Scientist: The target is a 4-vinyl reductase (4VR) domain-containing protein from Cystobacter, possibly just one domain of it, and the binder is a 75-residue minibinder.

Target: MARGNPTPGVEVQGPIVQALIASVEIVRPEVLRILASHGISPSTPRSGYPLSEVLRCLEDIQGRVGRVTVRAIGQQVPRHTAFPPHITSFAMALFLMNAAYRTNHQGAQDIGGYHHEPVDGQSSRMRCDNPYPCDFNQGVLEGLYARFTGRGTLRLRIEHASEDCRARGATSCTYRLKW

Starting binder: QKKFFFFNFKNKKSLFYYIQEVLKNLSKFIKKLKDDDDDDGGFDPEKQKKIKSLRELYAEFRSFAKELRKEFYSQ

Where does the binder sit?

Colleague: Its two helices lie against a largely hydrophobic target helix bearing M92, F95 and L96, and reach the strand and loop around target P118 to G121. Its phenylalanine-rich N-terminal loop runs along target T81 to I87 and touches A100 and T103. Every structure and binding outcome here comes from computation, not measurement.

Scientist: Each candidate is compared with the template, the best design so far. Is L15→S, in the binder's first helix, likely to gain or lose affinity?

Colleague: Likely to lose it. Neither side chain holds a steady target contact, though binder F4 loses target A19 and binder F7 loses A100. The cause is unclear; leucine may support the binder's own fold.

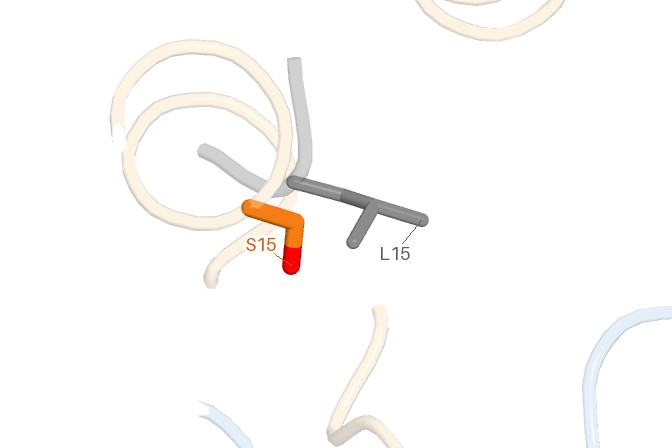
L15→S, with no target residue near enough to draw; close-ups show old side chains in gray, new ones in orange and target residues in blue. Throughout, dashed lines are the polar contacts of just the one model drawn; the text counts only contacts that most of the models share.

Scientist: Does F61→Y, in the second helix, retain less affinity than the template?

Colleague: Yes, far less is predicted. Phenylalanine rests against target M92, F95 and L96. Tyrosine hydrogen-bonds to the M92 backbone but gives up L96. The new bond probably cannot repay the cost of fitting a hydroxyl into this greasy patch.

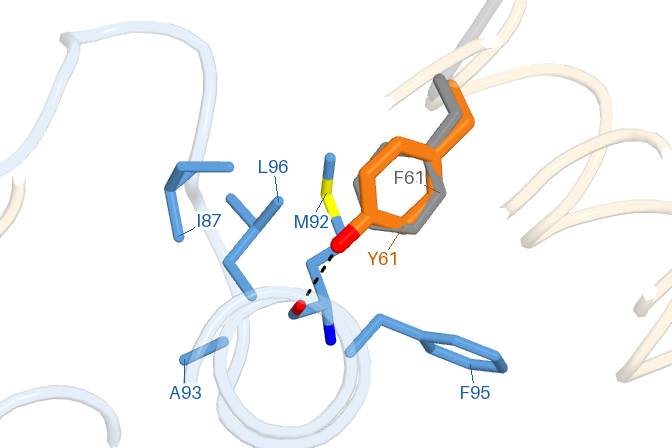
F61→Y beside target I87, M92, A93, F95 and L96.

Scientist: What is the expected binding consequence of E60→I, just next door?

Colleague: Decline. Isoleucine keeps the contact with target M92 but cannot make glutamate's hydrogen bond to T88. Contacts farther along the binder helix shift too. This edge of the site seems to suit a polar tip.

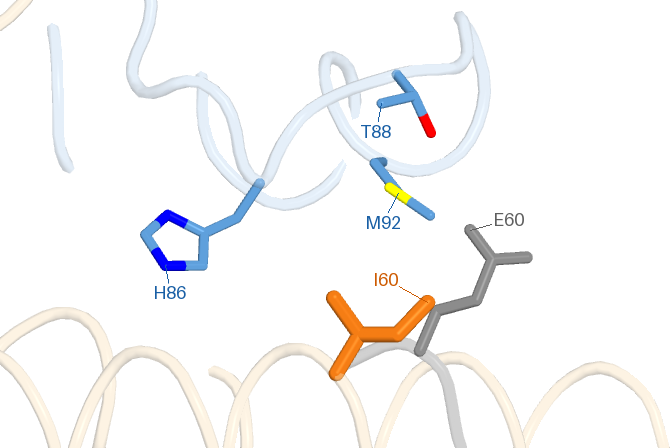
E60→I with target H86, T88 and M92.

Scientist: What is your verdict on I19→Q, in the first helix: help, hindrance or neither?

Colleague: A major hindrance, by prediction. Isoleucine sits against target L96, whereas with glutamine the binder cannot be placed reliably. A polar amide may disrupt hydrophobic packing there or within the binder itself.

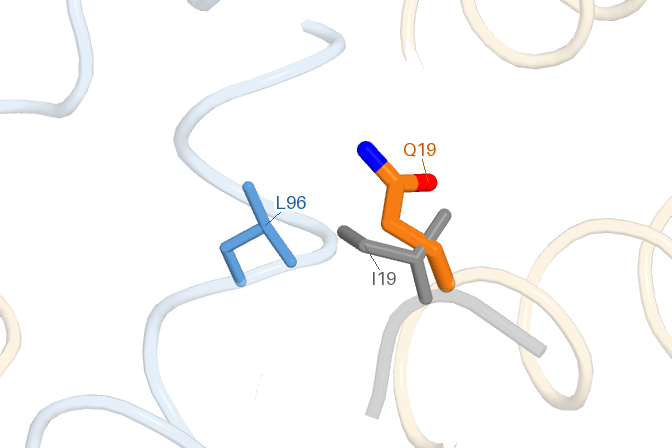
I19→Q near target L96.

Scientist: Should F5→G, in the binder's loop, gain or lose affinity?

Colleague: Likely neither; predicted affinity holds. The ring lies on target A82, while glycine only grazes that region. Neighboring binder phenylalanines pick up target V77, A93 and A100 as other contacts fade, so the loop may compensate by resettling.

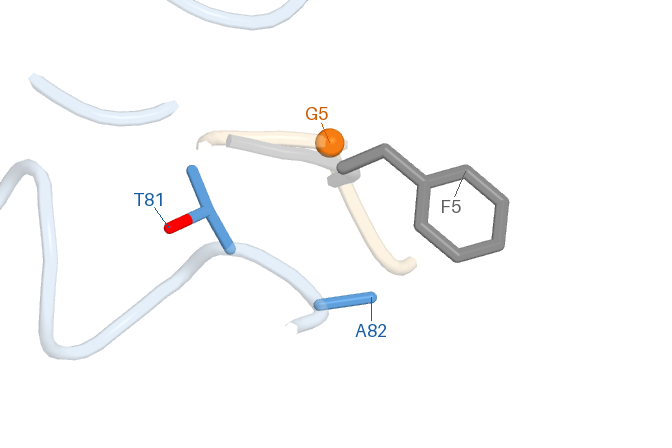
F5→G alongside target T81 and A82.

Scientist: Does L57→Q, in the second helix, leave less affinity?

Colleague: Yes, the prediction is weaker. Leucine nestles against target A91 and M92, but glutamine merely brushes A91, F95 and G121. Binder K50 gains a salt bridge to target D120 while binder S53 loses its hydrogen bond to G121. The added charge pair apparently cannot replace nonpolar packing.

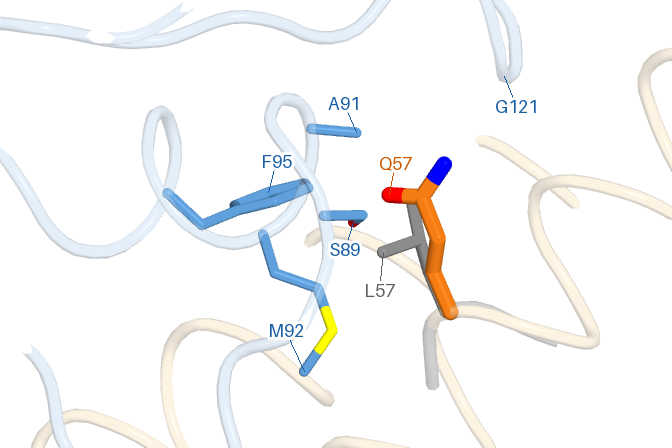
L57→Q among target S89, A91, M92, F95 and G121.

Scientist: What is the predicted consequence of F9→L/K50→R, in the loop and second helix?

Colleague: Essentially none. Leucine drops the ring's contacts with target A99 and T103, while arginine lies against target D120 just as lysine does. Binder I19 also leaves target L96. The pair is tolerated, but its separate effects are unknown.

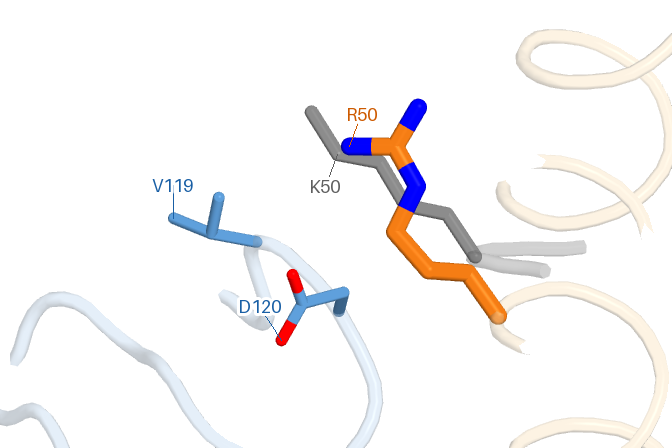
K50→R next to target V119 and D120.

Scientist: Does F6→S/L15→S, in the loop and first helix, help or hinder?

Colleague: It is expected to hinder. F6 fits against target T81, F83 and A100, and its backbone hydrogen-bonds to A82 and N104. Serine only skims T81 and A82, and position 15 still has no steady contact. Since L15→S is unfavorable alone, we cannot pin the decline on the lost ring.

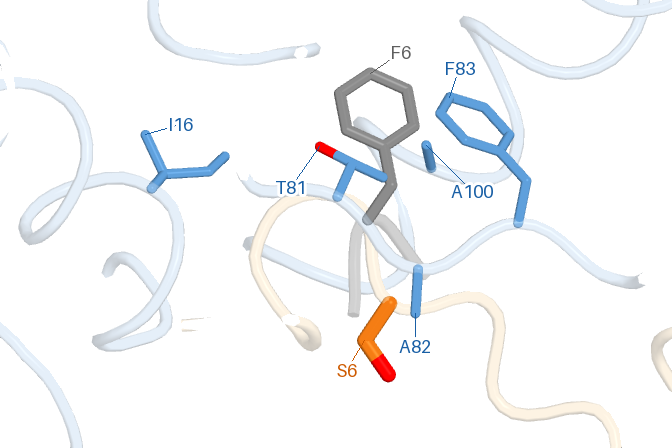
F6→S with target I16, T81, A82, F83 and A100.

Scientist: Is V22→F, in the first helix, likely to raise or lower affinity?

Colleague: Likely to lower it sharply. Valine meets target F95, but phenylalanine yields no dependable model of the complex. Both are hydrophobic, so I suspect the ring is too bulky for the space.

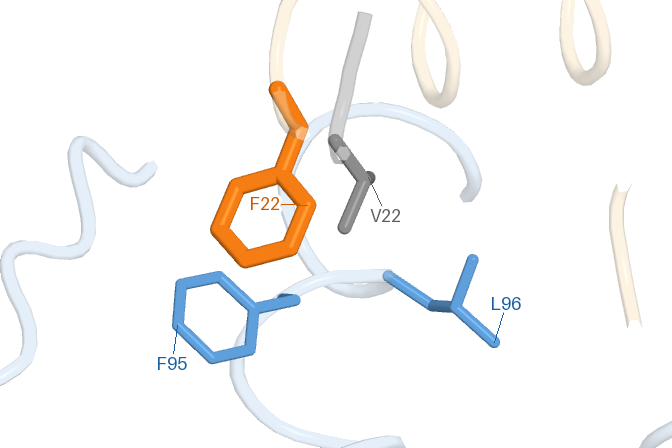
V22→F facing target F95 and L96.

Scientist: Does the loop pair F4→L/N8→D retain less affinity?

Colleague: No, about the same is predicted. F4 covers target P15, Q18 and A19 and makes backbone hydrogen bonds to H80 and A82, while N8 hydrogen-bonds to target Q13 and T103. Both replacements make only glancing contact. Binder Y18 gains a hydrogen bond to the target F95 backbone, but the contacts do not really explain the tolerance.

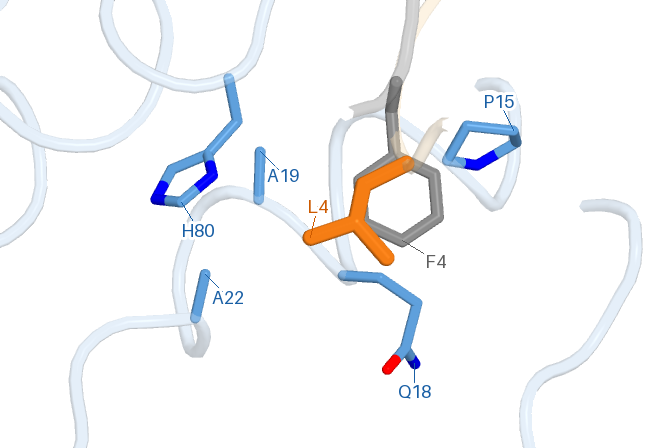
F4→L near target P15, Q18, A19, A22 and H80.

Scientist: Briefly, what does F61→E do to predicted binding?

Colleague: A steep decline. The ring's packing against target M92, F95 and L96 gives way to a complex with no reliable arrangement. Burying a carboxylate among those side chains would mean shedding water with no charged partner in return.

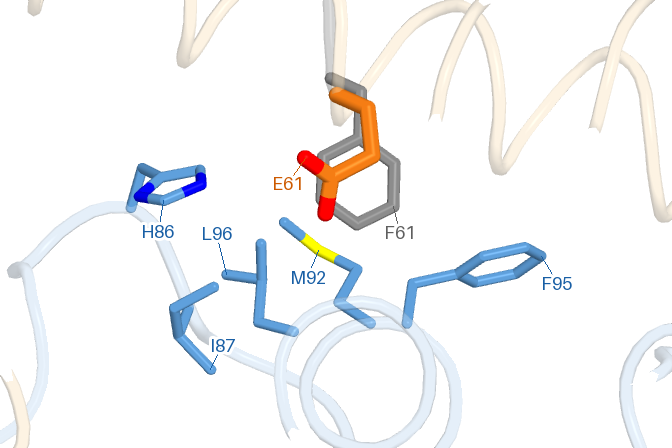
F61→E amid target H86, I87, M92, F95 and L96.

Scientist: And your verdict on V22→I?

Colleague: Neither help nor hindrance in the prediction. Isoleucine keeps target F95 and also reaches L96, while the binder's loop loses some packing. Together with the phenylalanine result, that suggests room for an extra carbon but not a ring.

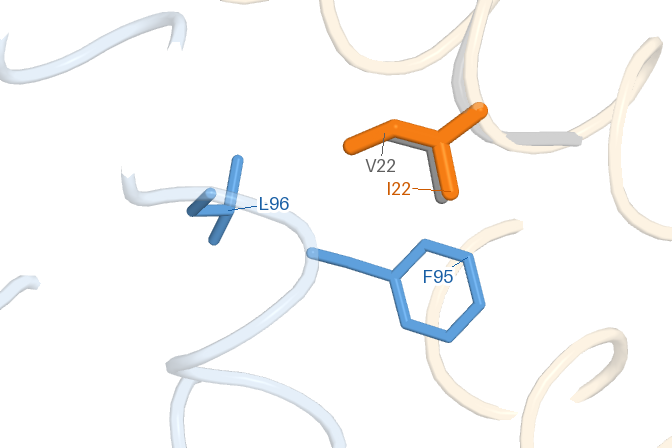
V22→I beside target F95 and L96.

Scientist: Is F64→L, in the second helix, likely to gain or lose affinity?

Colleague: Likely to lose it. Phenylalanine spans target P84, H86 and I87, while leucine reaches only H86. Binder F7 and N8 shed contacts too. A broad ring seems better able to cover this target loop.

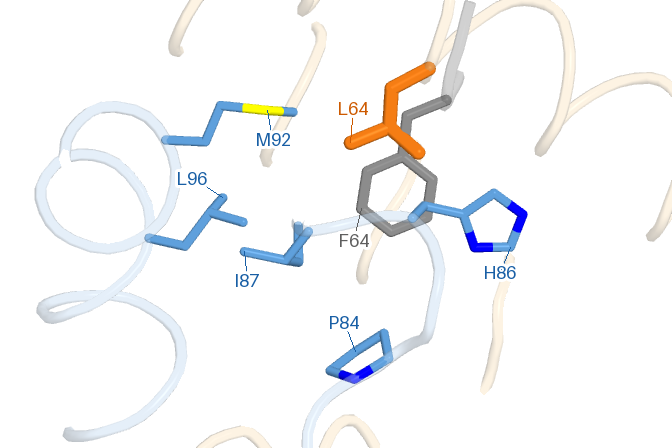
F64→L with target P84, H86, I87, M92 and L96.

Scientist: Does S53→A/L54→Y, earlier in that helix, retain less affinity?

Colleague: No, it is predicted to hold far more, and it becomes the template. Position 53 trades a hydrogen bond to the target G121 backbone for packing against D120, and position 54 moves from D120 to P118. Binder F6 adds target I87 and L96, and binder K49 reaches D120, though some contacts disappear, including binder F29 with P118. Aromatic rings often pack well on proline and alanine favors helices, but neither mutation can be credited alone.

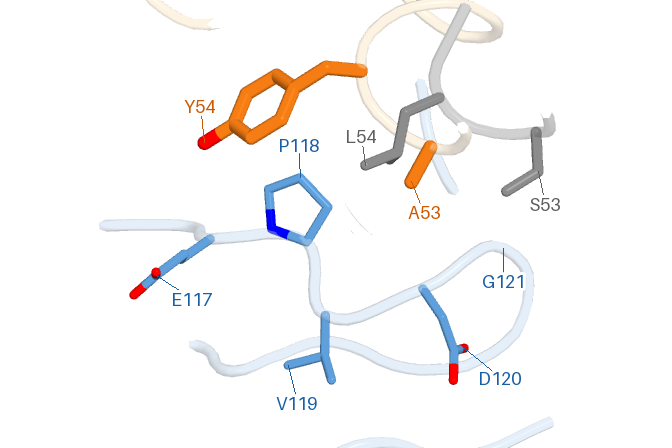
S53→A/L54→Y along target E117, P118, V119, D120 and G121.

Scientist: On that template, what is the expected effect of F4→Y/F61→I?

Colleague: A large decline. In this template, F4 lies on target F83, P84 and P85, whereas tyrosine just grazes A82. Isoleucine at 61 keeps target M92 and F95 but misses L96. That echoes F61→Y, though either mutation could be responsible.

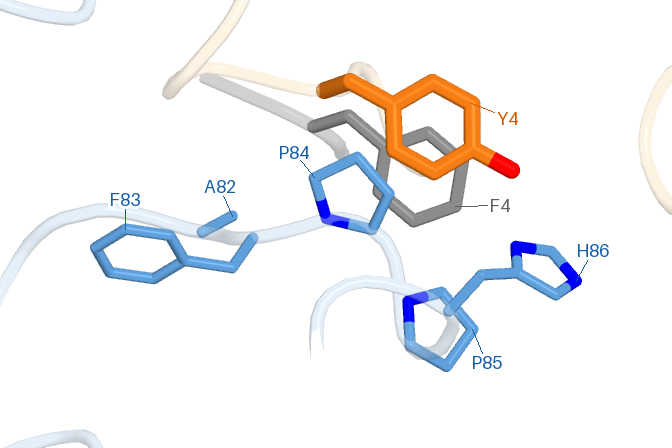
F4→Y near target A82, F83, P84, P85 and H86.

Scientist: Help, hindrance or neither for L26→A/E56→Y, in the first and second helices respectively?

Colleague: A strong predicted hindrance. Alanine loses leucine's contact with target F95, and neither residue at 56 steadily touches the target. A gap beside F95 is a plausible cause, but the tyrosine may contribute.

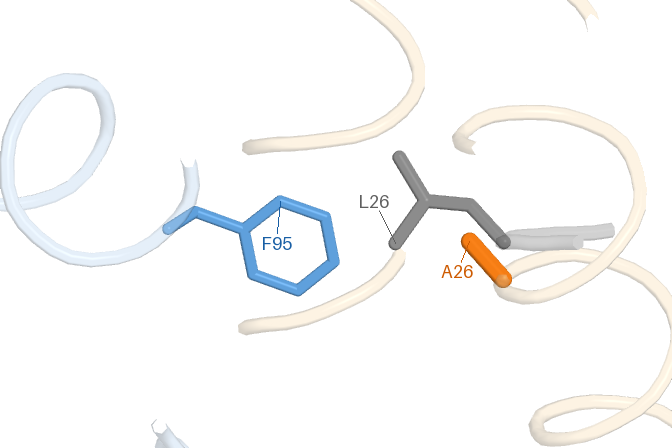
L26→A opposite target F95.

Scientist: Should F7→L, in the loop, gain or lose affinity?

Colleague: It is likely to gain, and the mutation is kept. Leucine retains target P84, L96 and A99 and exchanges I87 for A100, while binder N8 stops packing against target Q13. The smaller, branched side chain may fit more comfortably against the target helix.

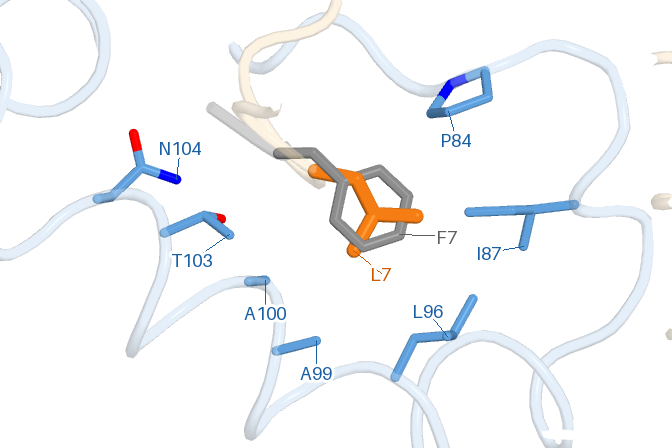
F7→L among target P84, I87, L96, A99, A100, T103 and N104.

Scientist: Which design comes out best overall?

Colleague: The one carrying F7→L/S53→A/L54→Y. It is predicted to bind far better than the start, with a confidently modelled interface.

Its sequence is: QKKFFFLNFKNKKSLFYYIQEVLKNLSKFIKKLKDDDDDDGGFDPEKQKKIKAYRELYAEFRSFAKELRKEFYSQ

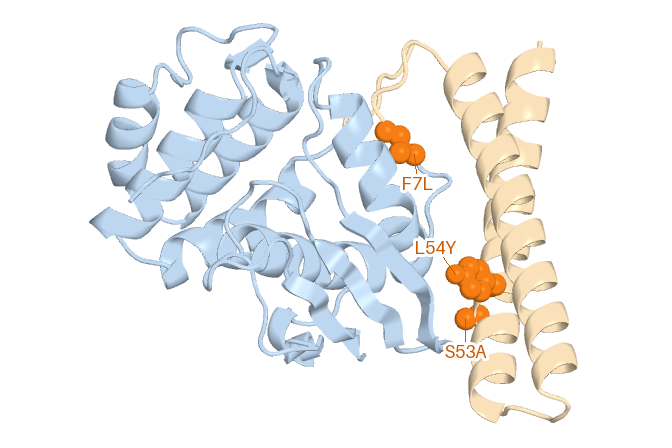
The whole final complex, with the target pale blue, the binder pale orange and the side chains that differ from the start as orange spheres.

Scientist: So what does this target want from a binder?

Colleague: The predictions favor well-fitted nonpolar side chains over target A91, M92, F95 and L96. On the binder, that means phenylalanine at 61, leucine at 57, valine or isoleucine at 22, isoleucine at 19 and probably leucine at 26. Around that core, they favor phenylalanine at 64 over the target's P84 to I87 loop, leucine at 7 against L96, A99 and A100, and alanine at 53 together with tyrosine at 54 against D120 and P118. Glutamate suits position 60, where it can hydrogen-bond to target T88 or, in the final design, S89.

Parts of the binder's loop tolerate change, at least in the starting design, whereas L15 is worth keeping even without a steady target contact. The predictions argue against polar or charged groups in the hydrophobic core, a ring at 22 and trimming the ring at 64. An extra hydrogen bond or salt bridge is not expected to make up for lost packing in that core.